# Fitting a nanobody to a strand-and-helix surface on a louse thioredoxin-like protein

How do you grip a surface where hydrophobic side chains sit among polar and acidic ones? Covering a nonpolar patch releases water favorably, but covering a polar group costs energy unless the binder replaces its hydrogen bonds. That is the problem on the N-terminal strand, helix and following loop of thioredoxin domain-containing protein 17 from lice (Phthiraptera).

Target sequence: MVTEVHVDGYDALNELLHSLNPETKLVLYFAGQVNDKGENWCPDCQAAEPIVKEVLEECSKKNFTFIHVSVGSREEWKDPNCKFRTDERFKLTSVPTLIKFHSVERLNDIECQDKENIRMLFEDL

Starting nanobody: DVQLVESGGGLVQPGGSLRLSCAASESSFSIYAMAWYRQGPGEQRELVAVIMRGGLTSYADSVKGRFTISRDNAKNMVYLLMSNLRPEDTAVYYCNRLGYEPWGQGTQVTVSS

Predicted structure:
């Protein structure tokens, strides 16, 4: 079973990470904030969302935690001092980004729009 | 070994309320995020709510504004207050450490008129 958790912003993500069992198999998905209509200000995030969701549905027999992280508004994301960009654990340069946490494996915004890239990222989970 | 015991389920009419409880057997409970999951008839188990060590919470969209997760770390207890219940909330409810073994037996919630 894949456990999907949604957190908004850096502080919420940091608190969740401090609350996890150290043995947790963890994937982080960073994306722009969605409005009340479900629309993402980030076009690549809007395109990637259904693709990521489809691959997650294929993972019903796997056992990992998937954290959907909202990086906030476009203005917050574009700030070069955005903590998601500066934190050594993340060092984001684009959204969406998928990171297999405690691993060097990650997918950038374009790579997150390819179902096979996501399947390969999740293969050994 | 951690044992998780869910309770507080039952039969309730639409619009009603229930409070679920989860008791954990180990004091290490207080250092982890805890969650409620549910599994409807013929469905996969799904996350309902998470409460982090420091009290920050996250909810599934289907229950936002209706369900409240809380914890009492001194008693090793997690609660789920369910309000404005709907037939689609009918499920077995489980408390867990974000999908880790062990799972409890769960508590049945049935929402029916």
């Amino acid at each position: 079973m894949v456990t999907e958790v949604h957190v908004d912003g850096y502080d919420a993500l940091n608190e969740l990470l401090h609350s996890l069992n150290p043995e947790t198999k963890l994937v982080l998905y960073f994306a722009g904030q969605v409005n009340d209509k479900g629309e993402n200000w980030c076009p690549d995030c809007q395109a990637a969302e259904p693709i990521v969701k489809e691959v997650l549905e294929e993972c019903s027999k796997k056992n990992f935690t998937f954290i959907h992280v909202s990086v906030g508004s476009r203005e917050e994301w574009k700030d070069p001092n955005c903590k998601f960009r500066t934190d050594e654990r993340f060092k984001l340069t684009s959204v969406p980004t998928l990171i297999k946490f405690h691993s060097v494996e990650r997918l950038n915004d374009i790579e997150c729009q390819d179902k096979e890239n996501i399947r390969m990222l999740f293969e050994d989970l | 070994d951690v044992q998780l015991v869910e309770s507080g389920g039952g039969l309730v009419q639409p619009g009603g309320s229930l409070r679920l409880s989860c008791a954990a057997s180990e004091s290490s409970f207080s250092i982890y995020a805890m969650a409620w999951y549910r599994q409807g008839p013929g469905e996969q188990r799904e996350l309902v709510a998470v409460i982090m060590r420091g009290g920050l919470t996250s909810y599934a969209d289907s229950v936002k504004g209706r369900f409240t997760i809380s914890r009492d770390n001194a008693k090793n207890m997690v609660y789920l207050l369910m309000s404005n219940l709907r037939p689609e909330d009918t499920a077995v409810y489980y408390c867990n450490r974000l999908g880790y073994e062990p799972w409890g037996q769960g508590t049945q919630v049935t929402v029916s008129s």

All structures and changes in binding here come from computation, not from experiments. Numbering runs sequentially along each chain, without an antibody scheme.

Initially, the binder's framework covers target Met1 and Thr3, CDR2 lies against the helix, and CDR1 and CDR3 reach target Leu20 and Asn21. Each mutant is compared with the parent sequence, meaning the best design so far. Substituted positions always belong to the binder.

## Lysine in place of Arg53

With lysine at this CDR2 position, predicted binding is reduced. Arg53 rests against target Ser19 and hydrogen-bonds to it through the backbone, whereas the mutant cannot be placed reliably. Keeping the positive charge is apparently not enough, so arginine stays.

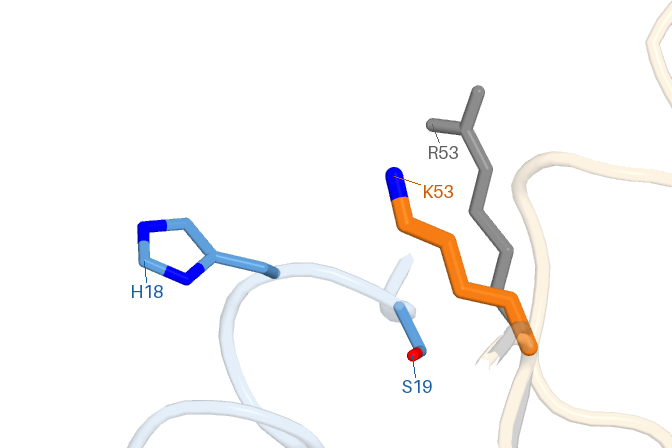
Lysine in place of Arg53 near target His18 and Ser19, with the old side chain gray, the new one orange and target residues blue. These views use one predicted model apiece and draw its polar contacts as dashes; the description keeps to bonds found in a majority of the models.

## Methionine in place of Val50

This CDR2 mutant is predicted to bind worse. Val50 sits against Val5 on the target's strand, and methionine leaves the binding orientation uncertain. Both are hydrophobic, so the longer chain may simply fit poorly.

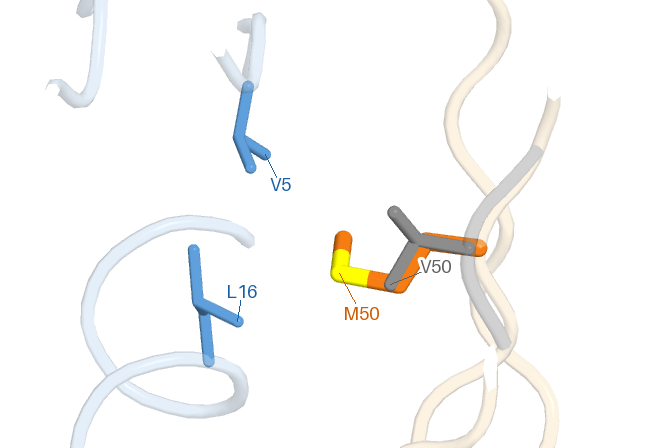
Methionine in place of Val50, with target Val5 and Leu16.

## Histidine in place of Gly55

Predicted binding is essentially unchanged by histidine at position 55. Both residues only graze target Glu15, suggesting that this part of CDR2 faces mostly solvent. The parent sequence keeps glycine.

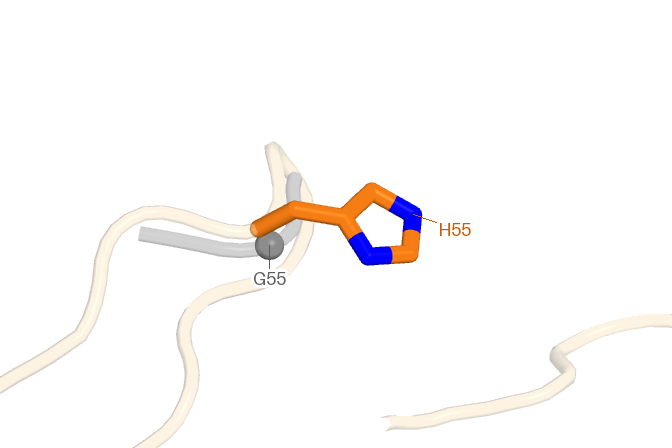
Histidine in place of Gly55, with no target residue near enough to draw.

## Glutamate in place of Leu56

The modelled interaction gets weaker with glutamate here. Leu56 in CDR2 covers target Ala12 and Glu15, and the mutant has no dependable placement. A likely cause is trading a nonpolar contact for a negative charge near target Glu15 and Asp11.

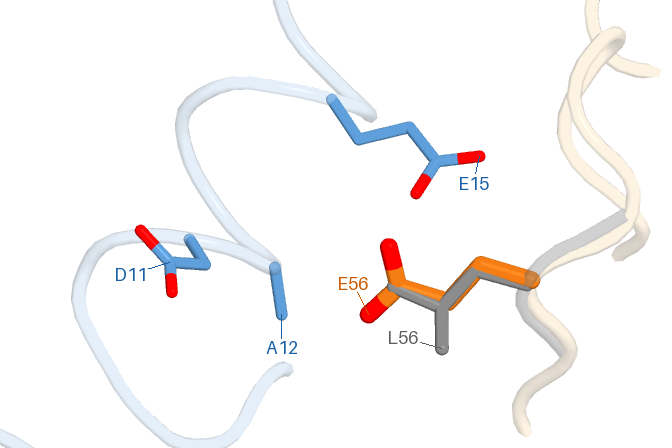
Glutamate in place of Leu56, overlaid on the parent's pose, with target Asp11, Ala12 and Glu15.

## Isoleucine in place of Met52, threonine in place of Arg53

This double mutant scores below the parent sequence. Met52 lies on target Glu15 and Leu16, and Arg53 on target Ser19. With both replaced by beta-branched residues the complex is poorly defined, and neither substitution can be blamed individually.

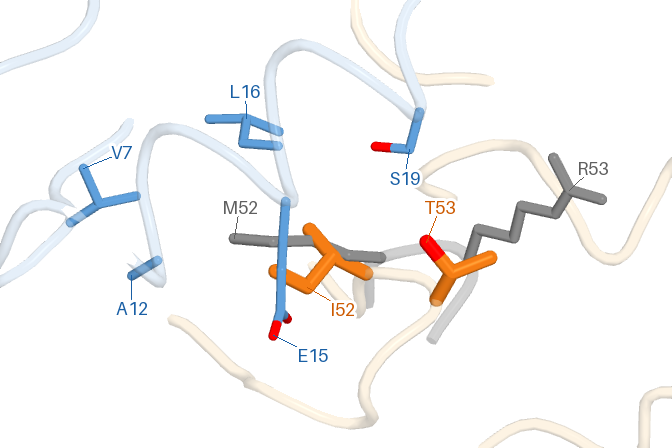
Isoleucine 52 and threonine 53, with target Val7, Ala12, Glu15, Leu16 and Ser19.

## Leucine in place of Tyr100

Leucine at this CDR3 position improves predicted binding and enters the parent sequence. It leans on target Asn21 just as tyrosine does, so the contacts do not explain the gain. A smaller aliphatic side chain may settle against the target's loop more easily than a rigid ring.

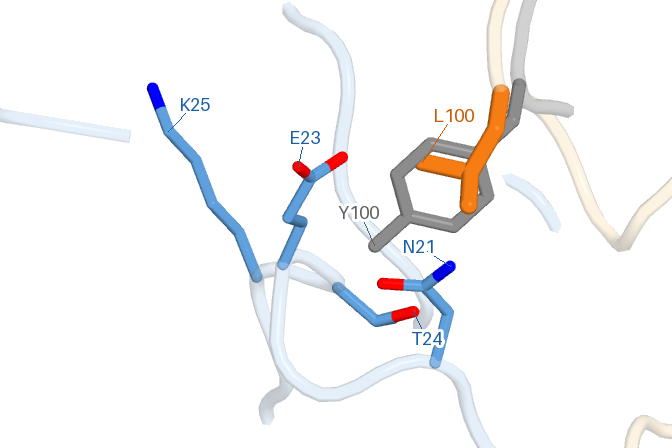
Leucine in place of Tyr100, with target Asn21, Glu23, Thr24 and Lys25.

## Lysine in place of Ile31, serine in place of Arg53

The pair is predicted to bind better, and both substitutions carry forward. Position 31 in CDR1 only brushes target His18 and Ser19 either way. Ser53 keeps the backbone hydrogen bond to target Ser19 and adds another through its hydroxyl, while binder Leu56 gains a backbone hydrogen bond to target Glu15. The serine pairing is a plausible explanation, but it is not tested alone.

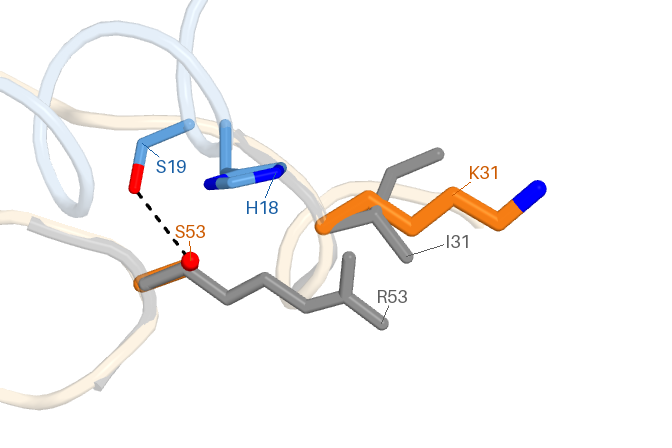
Lysine 31 and serine 53, with target His18 and Ser19.

## Threonine in place of Met52

The modelled interaction gets stronger with threonine, which joins the parent sequence. Like methionine, it contacts target Glu15 and Leu16, but it also reaches target Ser19 and hydrogen-bonds to Glu15. Its methyl and hydroxyl seem to suit this mixed surface, even though binder Leu56 loses its backbone bond to Glu15.

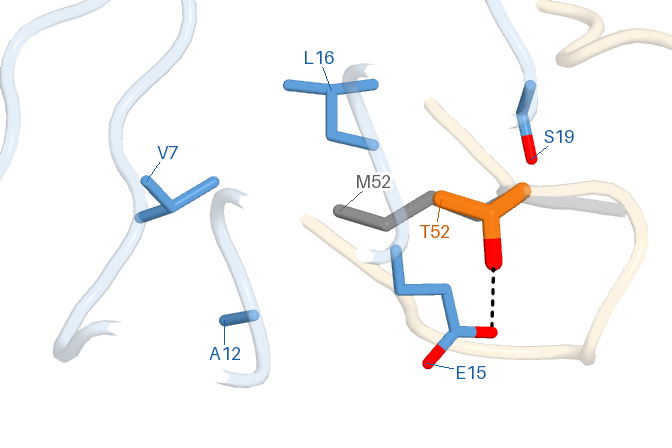
Threonine in place of Met52, with target Val7, Ala12, Glu15, Leu16 and Ser19.

## Serine in place of Tyr32

Predicted binding falls sharply with serine at this CDR1 position. The tyrosine ring covers target Leu20 and Asn21, while serine only skims target Ser19. Binder Leu98 picks up contact with target Leu20, apparently too little to replace the ring's broad surface.

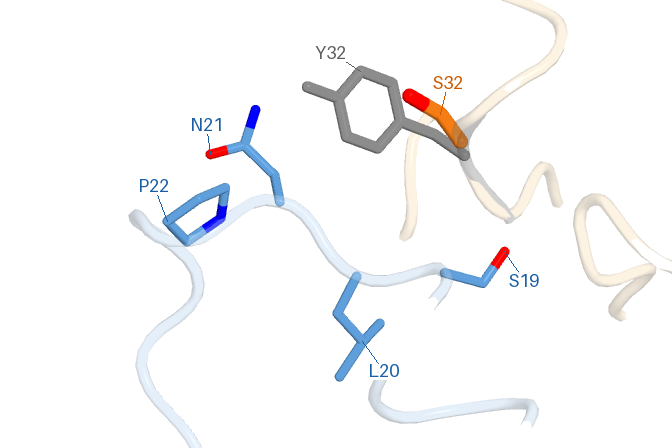
Serine in place of Tyr32, with target Ser19, Leu20, Asn21 and Pro22.

## Glutamate in place of Thr52, valine in place of Gly99

This mutant is far inferior by the score, and no trustworthy binding arrangement emerges. Glu52 would put an acid where threonine bonds to target Glu15. Val99 adds bulk to CDR3 where glycine scarcely meets target Asn63. Either repulsion or crowding could be responsible.

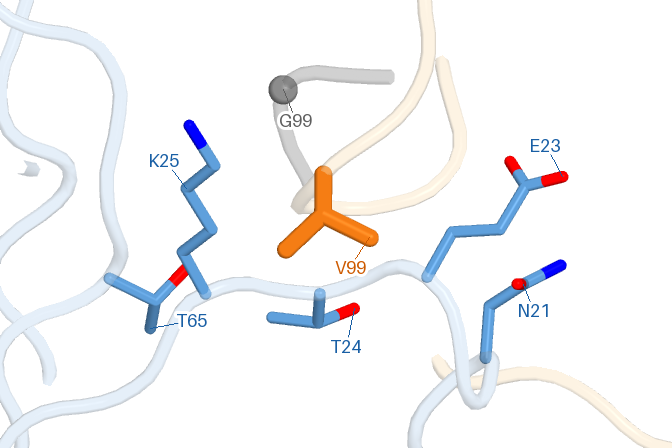
Valine in place of Gly99, overlaid on the parent's pose, with target Asn21, Glu23, Thr24, Lys25 and Thr65.

## Valine in place of Leu98

Shortening this CDR3 residue to valine greatly reduces predicted binding. Leucine lightly touches target Thr3, Val5, Leu16, Leu20 and Thr65, whereas valine settles on Leu20. Leucine may fill the space among these residues better, something its individually faint contacts would understate.

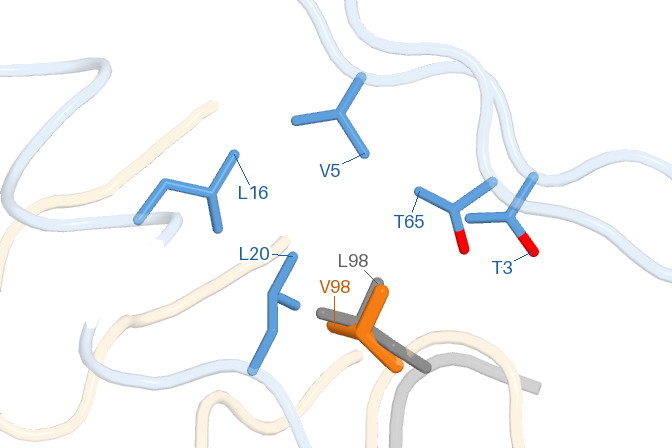
Valine in place of Leu98, with target Thr3, Val5, Leu16, Leu20 and Thr65.

## Isoleucine in place of Ser58

With isoleucine here, the mutant scores far above the parent sequence and replaces it. Ser58 in CDR2 hydrogen-bonds to the backbone of target His6. Isoleucine gives that up and packs against target Val5, taking over from binder Val50. Covering this hydrophobic side chain appears to be worth more than a hydrogen bond that water could also supply.

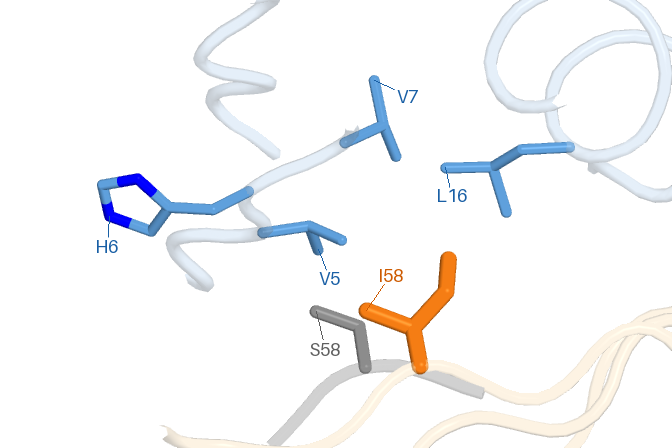
Isoleucine in place of Ser58, with target Val5, His6, Val7 and Leu16.

## Tyrosine in place of Lys31

Tyrosine leaves predicted binding about where it is, so lysine remains. Lysine just reaches target His18 and Ser19, and tyrosine just reaches Ser19. Such different residues scoring alike suggests that position 31 contributes little.

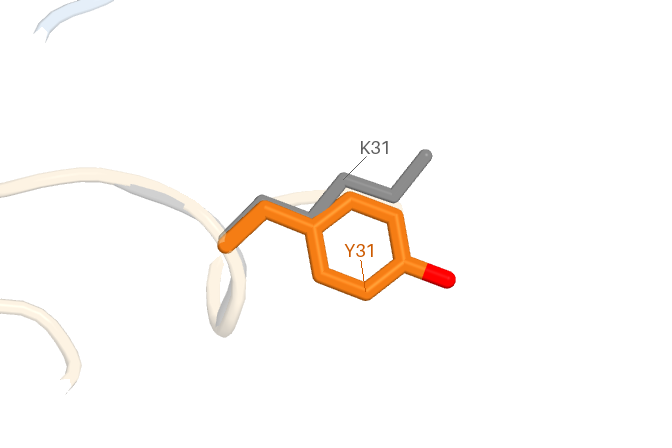
Tyrosine in place of Lys31, with no target residue in drawing range.

## Alanine in place of Gly55

The alanine mutant scores level with the parent sequence and is not adopted. Contact with target Glu15 stays marginal, so the added methyl has little to bury against.

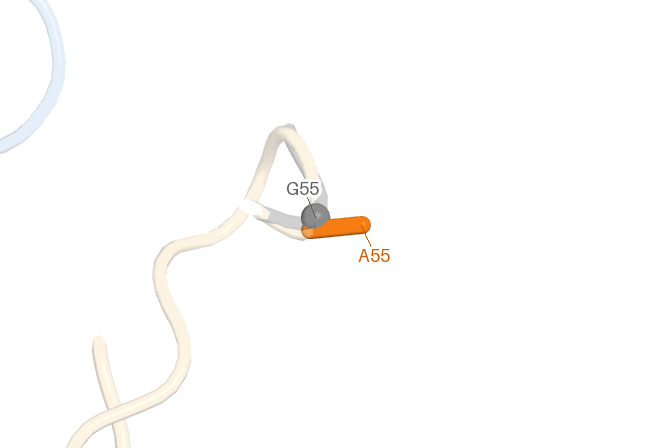
Alanine in place of Gly55, with no target residue close enough to show.

## Phenylalanine in place of Gly99, lysine in place of Leu100

Together these CDR3 substitutions make the modelled interaction much weaker. Phe99 contacts target Thr3, Val5, Leu20, Thr24 and Thr65, far more than glycine reaches. However, Lys100 barely meets target Asn21, where Leu100 by now rests on both Asn21 and Glu23.

Binder Tyr37 also loses its packing and hydrogen bond with target Thr3, and binder Tyr32 leaves target Pro22. The new ring may wedge the surfaces apart, though its effect cannot be separated from lysine's.

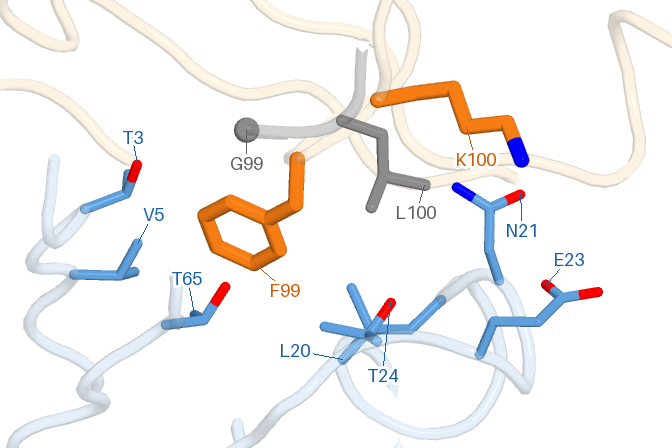
Phenylalanine 99 and lysine 100, with target Thr3, Val5, Leu20, Asn21, Glu23, Thr24 and Thr65.

## Threonine in place of Ser53, serine in place of Gly55

Predicted binding holds steady for this pair, and the parent sequence stands. Thr53 makes the same hydrogen bonds to target Ser19 as serine, and Ser55 hardly contacts target Glu15. A new backbone hydrogen bond between binder Leu98 and target Thr65 brings no evident gain. Threonine thus seems acceptable at 53, casting some suspicion on Ile52 in the earlier double mutant, although the background differs.

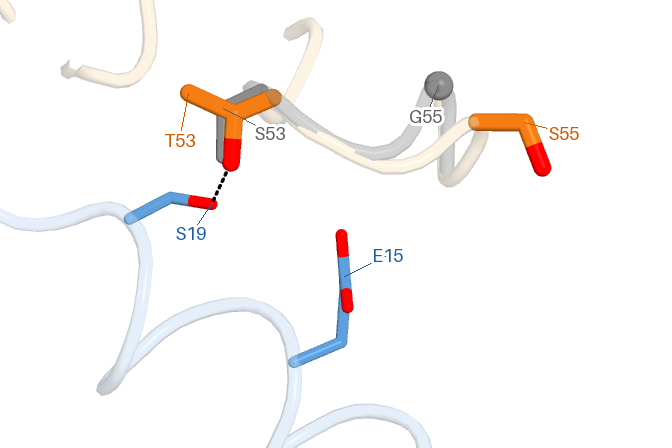
Threonine 53 and serine 55, with target Glu15 and Ser19.

## Tyrosine in place of Leu100

Restoring tyrosine is predicted to weaken binding. It only grazes target Asn21, giving up leucine's packing on Asn21 and Glu23. Binder Leu98 shifts from target Thr3 to Val5 and Leu20, binder Tyr37 loses its hydrogen bond to Thr3, and binder Tyr32 loses target Pro22. Leucine is therefore preferred in two backgrounds.

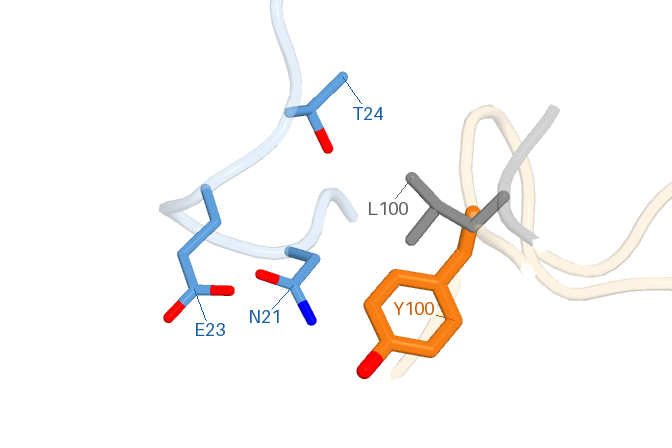
Tyrosine in place of Leu100, with target Asn21, Glu23 and Thr24.

## Aspartate in place of Leu98

The aspartate mutant is predicted to bind much worse. Leucine's packing on target Thr3 gives way to a backbone-to-backbone hydrogen bond with target Asn21. Binder Tyr32 loses target Leu20 and Pro22, and binder Arg45 loses target Met1. A carboxylate is probably costly to bury in this largely nonpolar spot, and the interface rearranges.

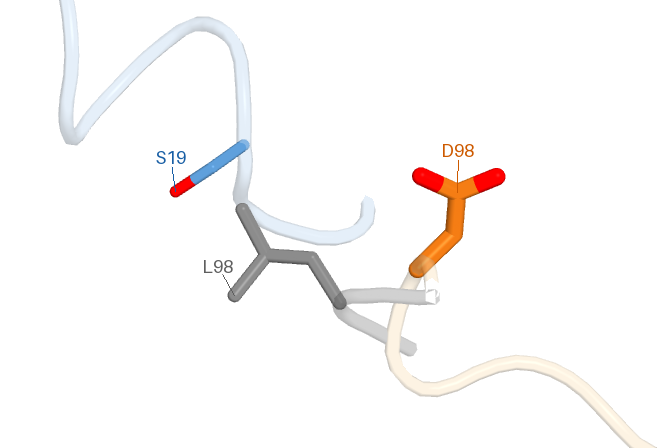
Aspartate in place of Leu98, with the parent laid onto the mutant's pose and target Ser19 drawn.

## What this target wants from a binder

The best design carries Lys31, Thr52, Ser53, Ile58 and Leu100. It scores far above the starting nanobody, and its interface is predicted with confidence.

Final sequence: DVQLVESGGGLVQPGGSLRLSCAASESSFSKYAMAWYRQGPGEQRELVAVITSGGLTIYADSVKGRFTISRDNAKNMVYLLMSNLRPEDTAVYYCNRLGLEPWGQGTQVTVSS

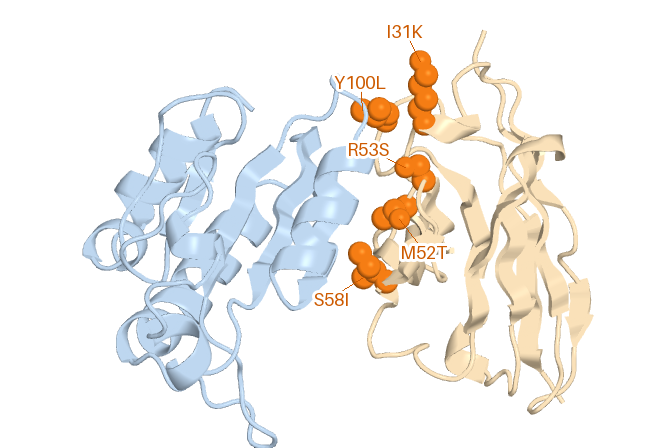
The final complex, with the target pale blue, the binder pale orange and side chains that differ from the start as orange spheres.

The predictions favor well-fitted nonpolar side chains over the strand and loop: binder Ile58 on target Val5, Leu98 near Thr3, Leu100 on Asn21 and Glu23, and the Tyr32 ring across Leu20 to Pro22. Along the helix they favor small hydroxyl residues, with binder Thr52 bonding to Glu15 and serine or threonine at 53 bonding to Ser19, while Leu56 covers Ala12.

Binder Tyr37, Arg45, Leu47 and Trp103 cover the start of the target's strand, and the backbones of binder Ala33 and Gly54 bond to the helix, though none of these is varied here. Positions 31 and 55 tolerate the substitutions tried.

The predictions disfavor acids at binder positions 56 and 98, smaller side chains at 32 and 98, methionine at 50 and tyrosine at 100. Glutamate at 52 and bulk at 99 also look risky, but that evidence comes only from double mutants.